Minibinder Mutants Against a DUF167 Family Protein

The target is a DUF167 family protein from Phyllobacteriaceae.

Target sequence: MVASFFRERDDGVELYVRLTPRAAKDTVEGVEQTADGRCHLAARVRAVPEKGEANSALEKLLAAEFGIPRKFVKVVAGSTSRLKTIRIIGNTAELAKLMMGLAGRGARSLSRHSG

Starting binder sequence: SFDRAFSRINEVVQDAFDEMEMYLDRRLRRVQRRKRQGGLSEEELERLSREEQELLELMREFREFEERFSEWFEKEYRKFKKIYERLRKRRRGQ

Everything below, structures and outcomes alike, is computed; no assay has tested any of it.

What happens when the starting binder, the running best for now, takes four swaps at once: D3Y, S7M and Q14D in helix 1, plus E74S in helix 2?

Result: this mutant is predicted to be strongly harmful, so the running best stays. Before the swaps, the binder's D3 forms a salt bridge with the target's K51, the side chains of S7 and Q14 hydrogen-bond to the backbone of P49 and R82, and E74 hydrogen-bonds to S79. The mutant has no reliable predicted placement, so its new contacts can't be read. Losing D3's negative charge beside K51 may contribute, but the four swaps can't be separated.

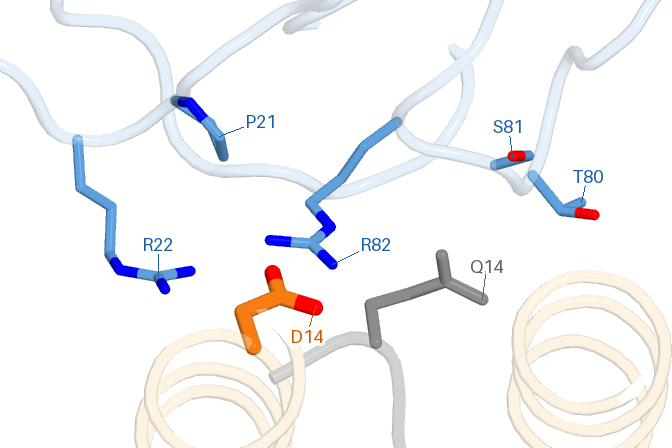
Q14D in the binder, with the old side chain in gray, the new one in orange and the target's P21, R22, T80, S81 and R82 in blue. Dashes in these pictures mark polar contacts in a single prediction; the text counts only contacts that most of the models share.

Does the starting binder gain from S7N, D25L and L28W in helix 1, joined by M59N in helix 2?

Result: the combination is expected to reduce affinity severely, and the starting binder is kept. In it, D25's side chain hydrogen-bonds to the backbone of the target's A35, while L28 rests against A35 and D36 and M59 against D36. No dependable pose comes back for the mutant. One plausible factor is that leucine at 25 has no polar group to replace the aspartate's hydrogen bond, though any of the other swaps could share the blame.

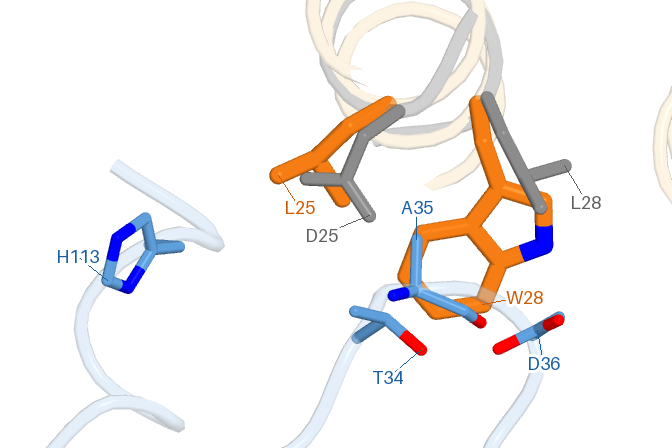
L28W and D25L laid onto the earlier design's pose, near the target's T34, A35, D36 and H113.

How does the same binder respond to E11R + Q14P in helix 1 and R63K + K81R in helix 2?

Result: very badly; the set is computed to be highly unfavorable, and the running best is unchanged. E11 starts out in a salt bridge with the target's R22, and Q14 holds the backbone of R82. R63 lies against R38 and L83 despite sharing R38's positive charge, and K81 is similarly close to K51. The mutant's own interface can't be modelled with confidence. Arginine at 11 would put positive charge near the target's R22, a likely but unproven part of the problem.

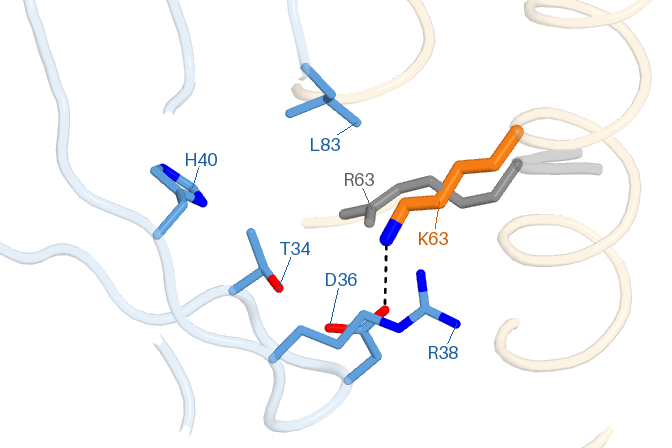
R63K in the binder, with the target's T34, D36, R38, H40 and L83.

What does a single swap near the start of helix 1, S7A, do to the running best?

Result: S7A is predicted to be harmless, neither gaining nor losing noticeably, and it isn't carried forward. The serine side chain hydrogen-bonds to the backbone of the target's P49. Alanine can't do that, but it sits against E50 instead. The small contact with E50 may make up for the lost hydrogen bond.

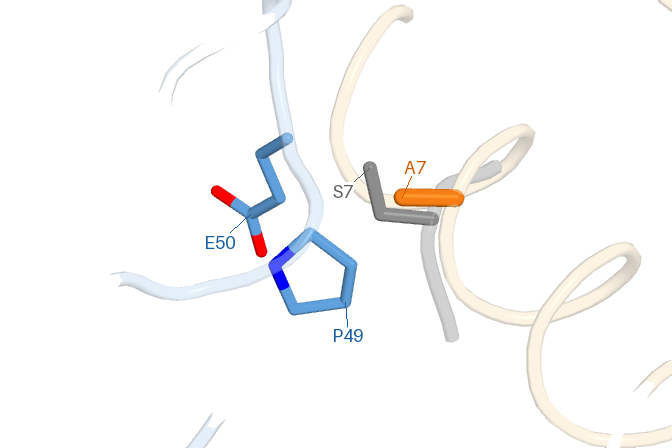
S7A in the binder, beside the target's P49 and E50.

Can the binder accept S1W in its leading loop, E11D in helix 1, and S70E + E74L in helix 2?

Result: this mutant is computed to be unfavorable, and the starting binder remains the running best. W1 finds no lasting partner on the target, just like S1 before it. D11 keeps the salt bridge with R22, adds one with R82 and still touches P49. E70 now leans on S81, but L74 has only a faint contact with T80 where E74 had a hydrogen bond to S79. S7 also loses its bond to the backbone of P49. These mixed changes don't show which swap is responsible.

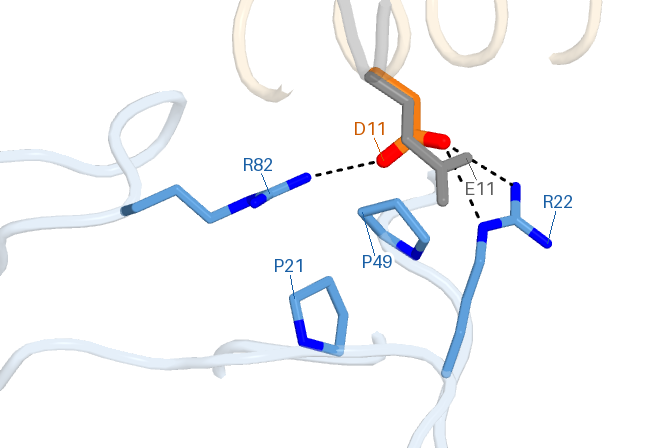
E11D in the binder, with the target's P21, R22, P49 and R82.

What if R4E and D18L, both in helix 1, go into the running best together?

Result: the pair is expected to reduce affinity by a large margin and is set aside. R4 has only a glancing contact with the target's E50, whereas D18 forms salt bridges with both R18 and R82. The mutant's placement is too uncertain to show what replaces them. Leucine has no charge to offer those two arginines, which probably matters, although R4E can't be cleared.

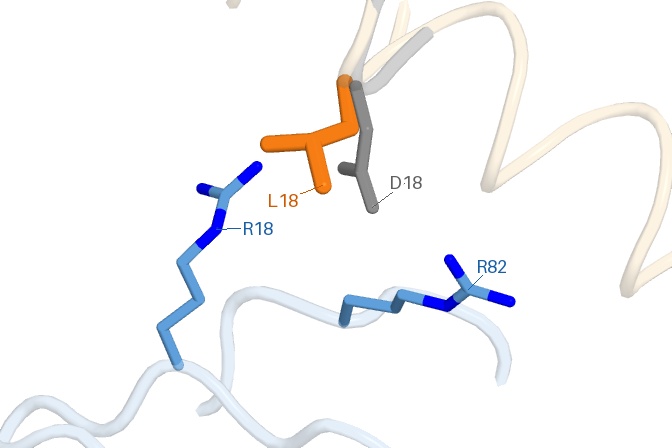
D18L laid onto the earlier design's pose, with the target's R18 and R82.

How does the running best cope with D15P + R36Q, again both in helix 1?

Result: the mutant is predicted to be harmful, and the starting binder stays in place. D15 begins in a salt bridge with the target's R82, and P15 has no steady contact at all. Position 36 touches nothing reliably before or after. Nearby, D18 now rests on R82 and E21 forms a salt bridge with it, while Q14 no longer packs there. Proline tends to disturb a helix, which may be why these new contacts don't make up the loss.

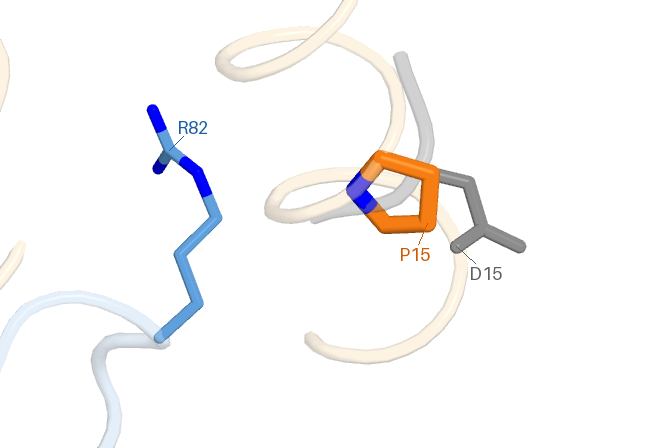
D15P in the binder, beside the target's R82.

Is there room in helix 1 of the running best for one extra carbon, through N10Q?

Result: N10Q is computed to be unfavorable, so N10 stays. The puzzle is that nothing appears to be lost: both side chains hydrogen-bond to the backbone of the target's T80, and the longer glutamine also packs against that residue. The contacts don't explain the drop.

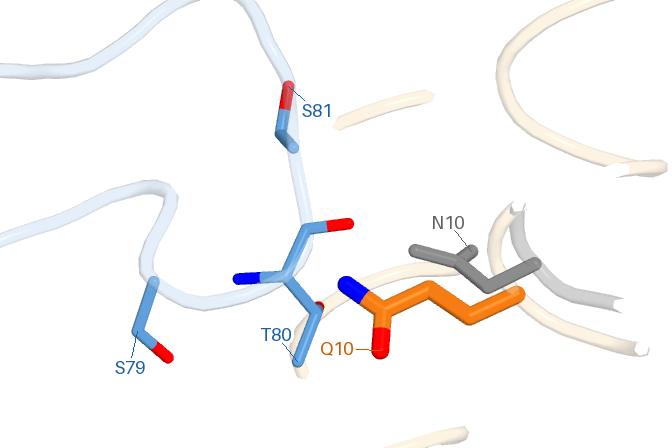
N10Q in the binder, with the target's S79, T80 and S81.

What follows from adding a single hydroxyl group in helix 2 of the running best, through F73Y?

Result: F73Y is expected to enhance affinity, and this mutant becomes the running best. F73 has no steady contact with the target, while Y73 packs against T80. The gain comes even though S7 loses its hydrogen bond to the backbone of P49. A plausible reason is that tyrosine, an aromatic ring with a polar end, suits a threonine neighbor better than plain phenylalanine does.

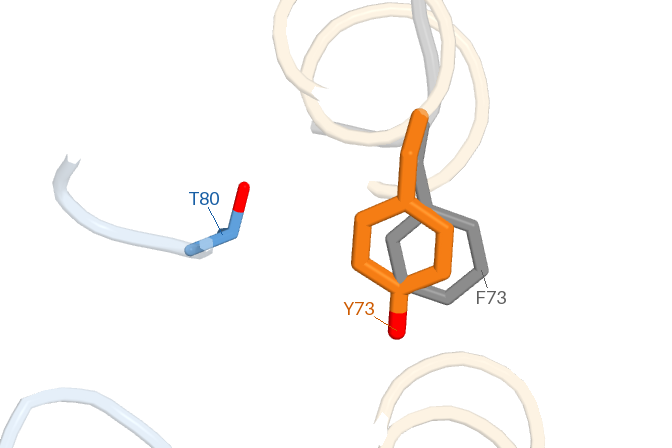
F73Y in the binder, beside the target's T80.

With Y73 in place, what does E66N in helix 2 do?

Result: the swap is predicted to be harmless, with no real change in either direction, and E66 is retained. The glutamate only grazes the target's L83, and the asparagine only grazes S81. Elsewhere, the binder's own backbone at S70 gains a hydrogen bond to T80. Trading one weak contact for another fits a neutral outcome.

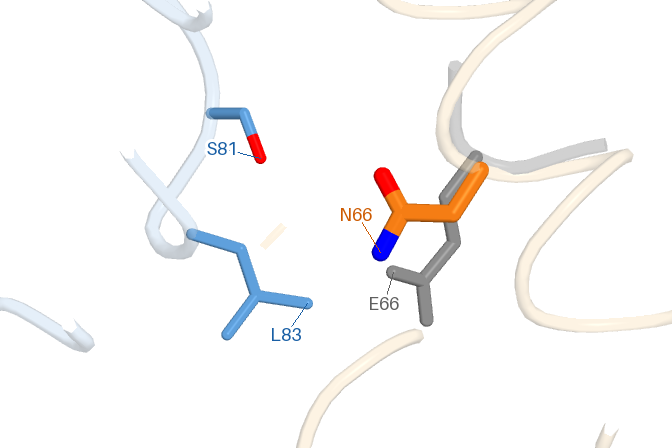
E66N in the binder, with the target's S81 and L83.

Can the running best take D18P, D25I and R29N in helix 1 along with M59K in helix 2?

Result: no; the set is computed to be extremely unfavorable, and the Y73 binder is kept. Three helix 1 anchors are altered together: D18 with its salt bridges to the target's R18 and R82, D25 with its side-chain hydrogen bond to the backbone of A35, and R29 with its bond to the backbone of Q33. M59 also rests on D36. The mutant has no trustworthy pose. Proline within the helix is one likely cause among several.

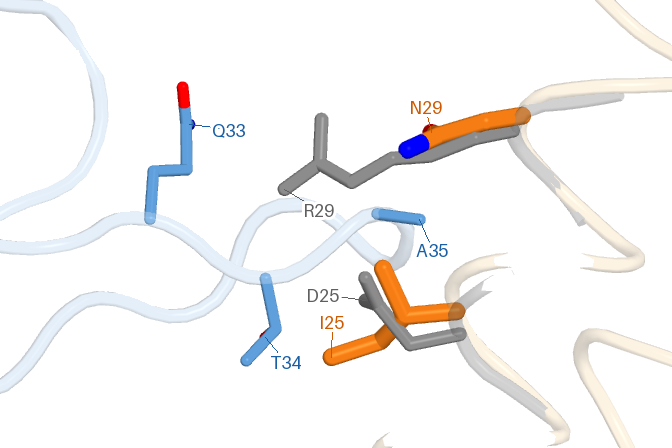
R29N and D25I laid onto the earlier design's pose, near the target's Q33, T34 and A35.

What does R29D do by itself in helix 1 of the running best?

Result: R29D is predicted to be strongly harmful, and R29 is kept. This time no other swap can share the blame. The arginine's side chain hydrogen-bonds to the backbone of the target's Q33 and packs on A35, and the mutant yields no confident placement. Aspartate is much shorter and carries the opposite charge, so it probably can't stand in for arginine here.

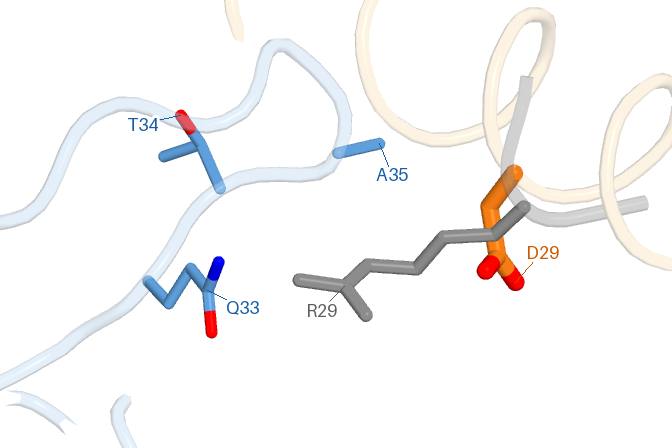
R29D in the binder, with the target's Q33, T34 and A35.

How does the running best respond to S7A + M22R in helix 1 and R63Y + E74K in helix 2?

Result: the four-swap mutant is expected to enhance affinity, and it becomes the running best. A7 has a slighter contact with the target's E50 than S7 had, while R22 reaches L110, which M22 did not. Y63 still packs on R38 and L83. K74 keeps its contact with T80 but gives up hydrogen bonds to S79 and T80. Around them, E11 packs on the target's R22, Q14 on S81 and F17 on R82, while D18 loses its salt bridge with R18. Replacing R63 removes a positive charge from beside R38, which may help, but the gain belongs to the group.

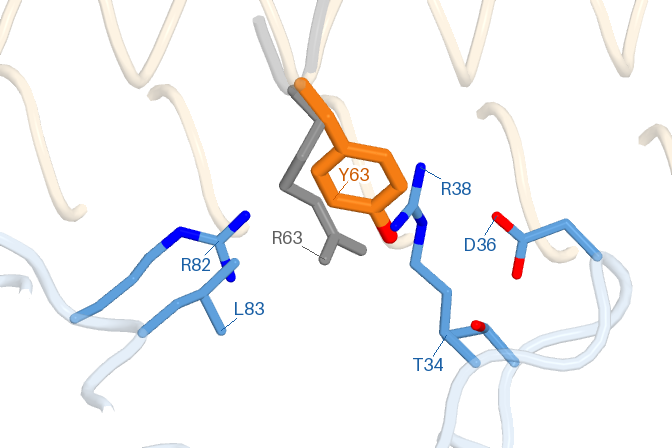
R63Y in the binder, with the target's T34, D36, R38, R82 and L83.

In this new running best, what do F17D and D18E do together in helix 1?

Result: the pair is predicted to be harmless, roughly level with its parent, and is not carried forward. D17 packs on the target's R82, as F17 did. E18 also packs there, though D18's salt bridge with R82 is gone. The backbone of S70 gains a hydrogen bond to T80. Keeping a negative charge at 18 may help the mutant hold level.

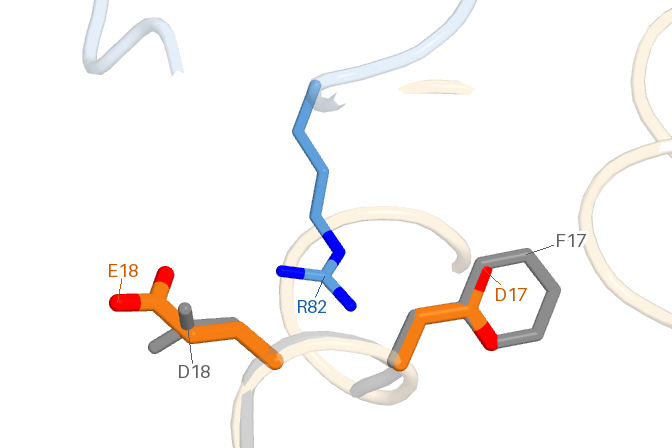
D18E and F17D in the binder, beside the target's R82.

Does R29D fare differently in the newer running best, now paired with E66Q in helix 2?

Result: the double mutant is expected to reduce affinity drastically, and the running best stands. Here R29 bonds to the backbone of the target's Q33 and packs on A35 and S109, while E66 forms a salt bridge with R82. No reliable pose shows what follows. R29D was just as damaging alone, so it is the likelier culprit, though E66Q may add to the harm.

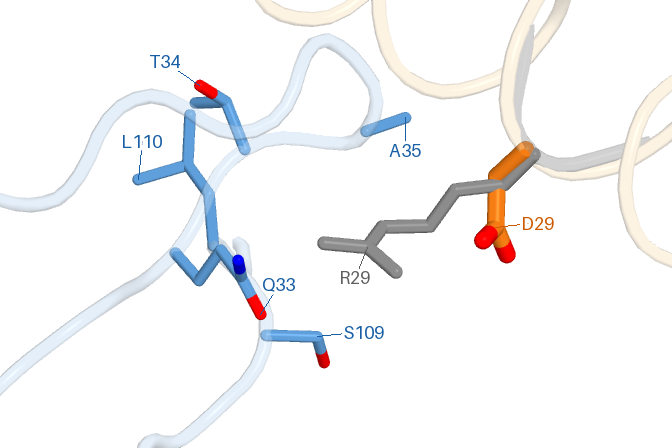
R29D laid onto the earlier design's pose, with the target's Q33, T34, A35, S109 and L110.

What if the running best takes R8E in helix 1 together with E66N in helix 2?

Result: the pair is computed to be favorable, and this mutant becomes the running best. Position 8 has no steady contact with the target either way. N66 replaces E66's salt bridge to R82 with a hydrogen bond to S81. E11 then moves its salt bridge from the target's R22 to R82, D15 also forms one with R82, and Q14 packs there as F17 lets go. Removing E66's charge may free R82 for the helix 1 acids, but R8E can't be ruled out as a contributor.

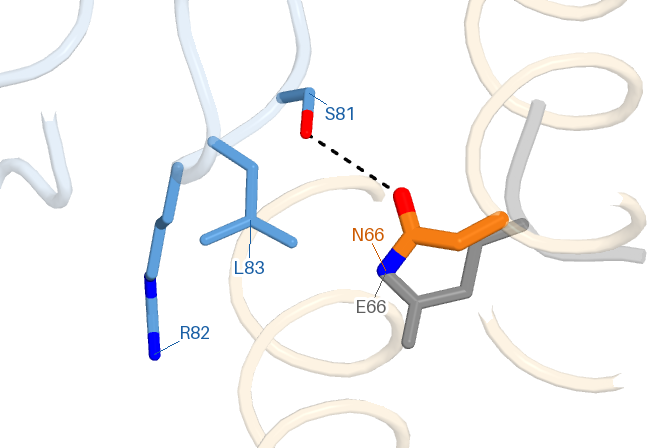
E66N in the binder, with the target's S81, R82 and L83.

How does the running best handle four helix 1 swaps, A7F, E8A, L28S and R29H?

Result: the mutant is predicted to be harmful, and its parent is kept. F7 only skims P49, E50, K51 and T80, and A8 touches nothing steadily. S28 barely meets A35, whereas L28 packed on both A35 and D36. H29 still packs on A35 but loses the bond to the backbone of Q33 and the contact with S109. New hydrogen bonds from the binder's R22 to the backbone of L110 and from D25 to that of S111 don't rescue it. Serine's smaller, more polar side chain may be a poor substitute for leucine, but the swaps remain entangled.

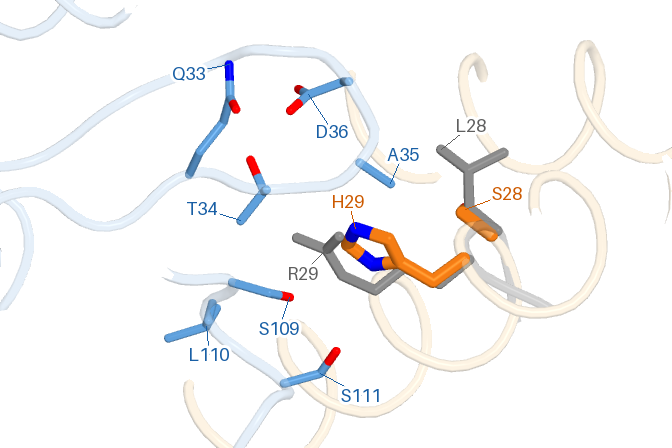
R29H and L28S in the binder, with the target's Q33, T34, A35, D36, S109, L110 and S111.

The overall best is therefore the mutant that combines F73Y, S7A + M22R + R63Y + E74K, and R8E + E66N. It is predicted to bind far better than the starting binder.

Final binder sequence: SFDRAFAEINEVVQDAFDEMERYLDRRLRRVQRRKRQGGLSEEELERLSREEQELLELMREFYEFNERFSEWYKKEYRKFKKIYERLRKRRRGQ

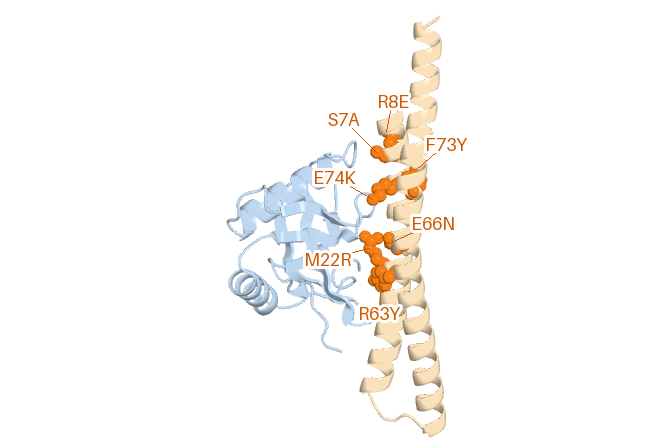
The whole final complex, with the target in pale blue, the binder in pale orange and the side chains that differ from the start shown as orange spheres.

What does this target want from a binder? The predictions favor a helix 1 rich in acids facing the target's arginines. In the final model, D15, D18 and E11 all form salt bridges with R82, and E21 pairs with R18. Position 18 seems to need a negative charge: glutamate is tolerated there alongside F17D, while leucine and proline appear only in failing sets. Proline is best kept out of this helix. At the helix's start, D3 suits the positive K51, and a small residue is enough at 7.

Farther along, R29 is the clearest requirement. Aspartate fails there even alone, and asparagine and histidine appear only in losing combinations. D25 and Q32 support it by bonding to the backbone of A35, and L28 adds greasy contact with A35 and D36. N10 is worth keeping, since even glutamine is predicted to be worse.

In helix 2, tyrosine at 73 is the one gain traced to a single swap. Tyrosine at 63, lysine at 74 and asparagine at 66 belong to winning sets, so their individual worth is less certain.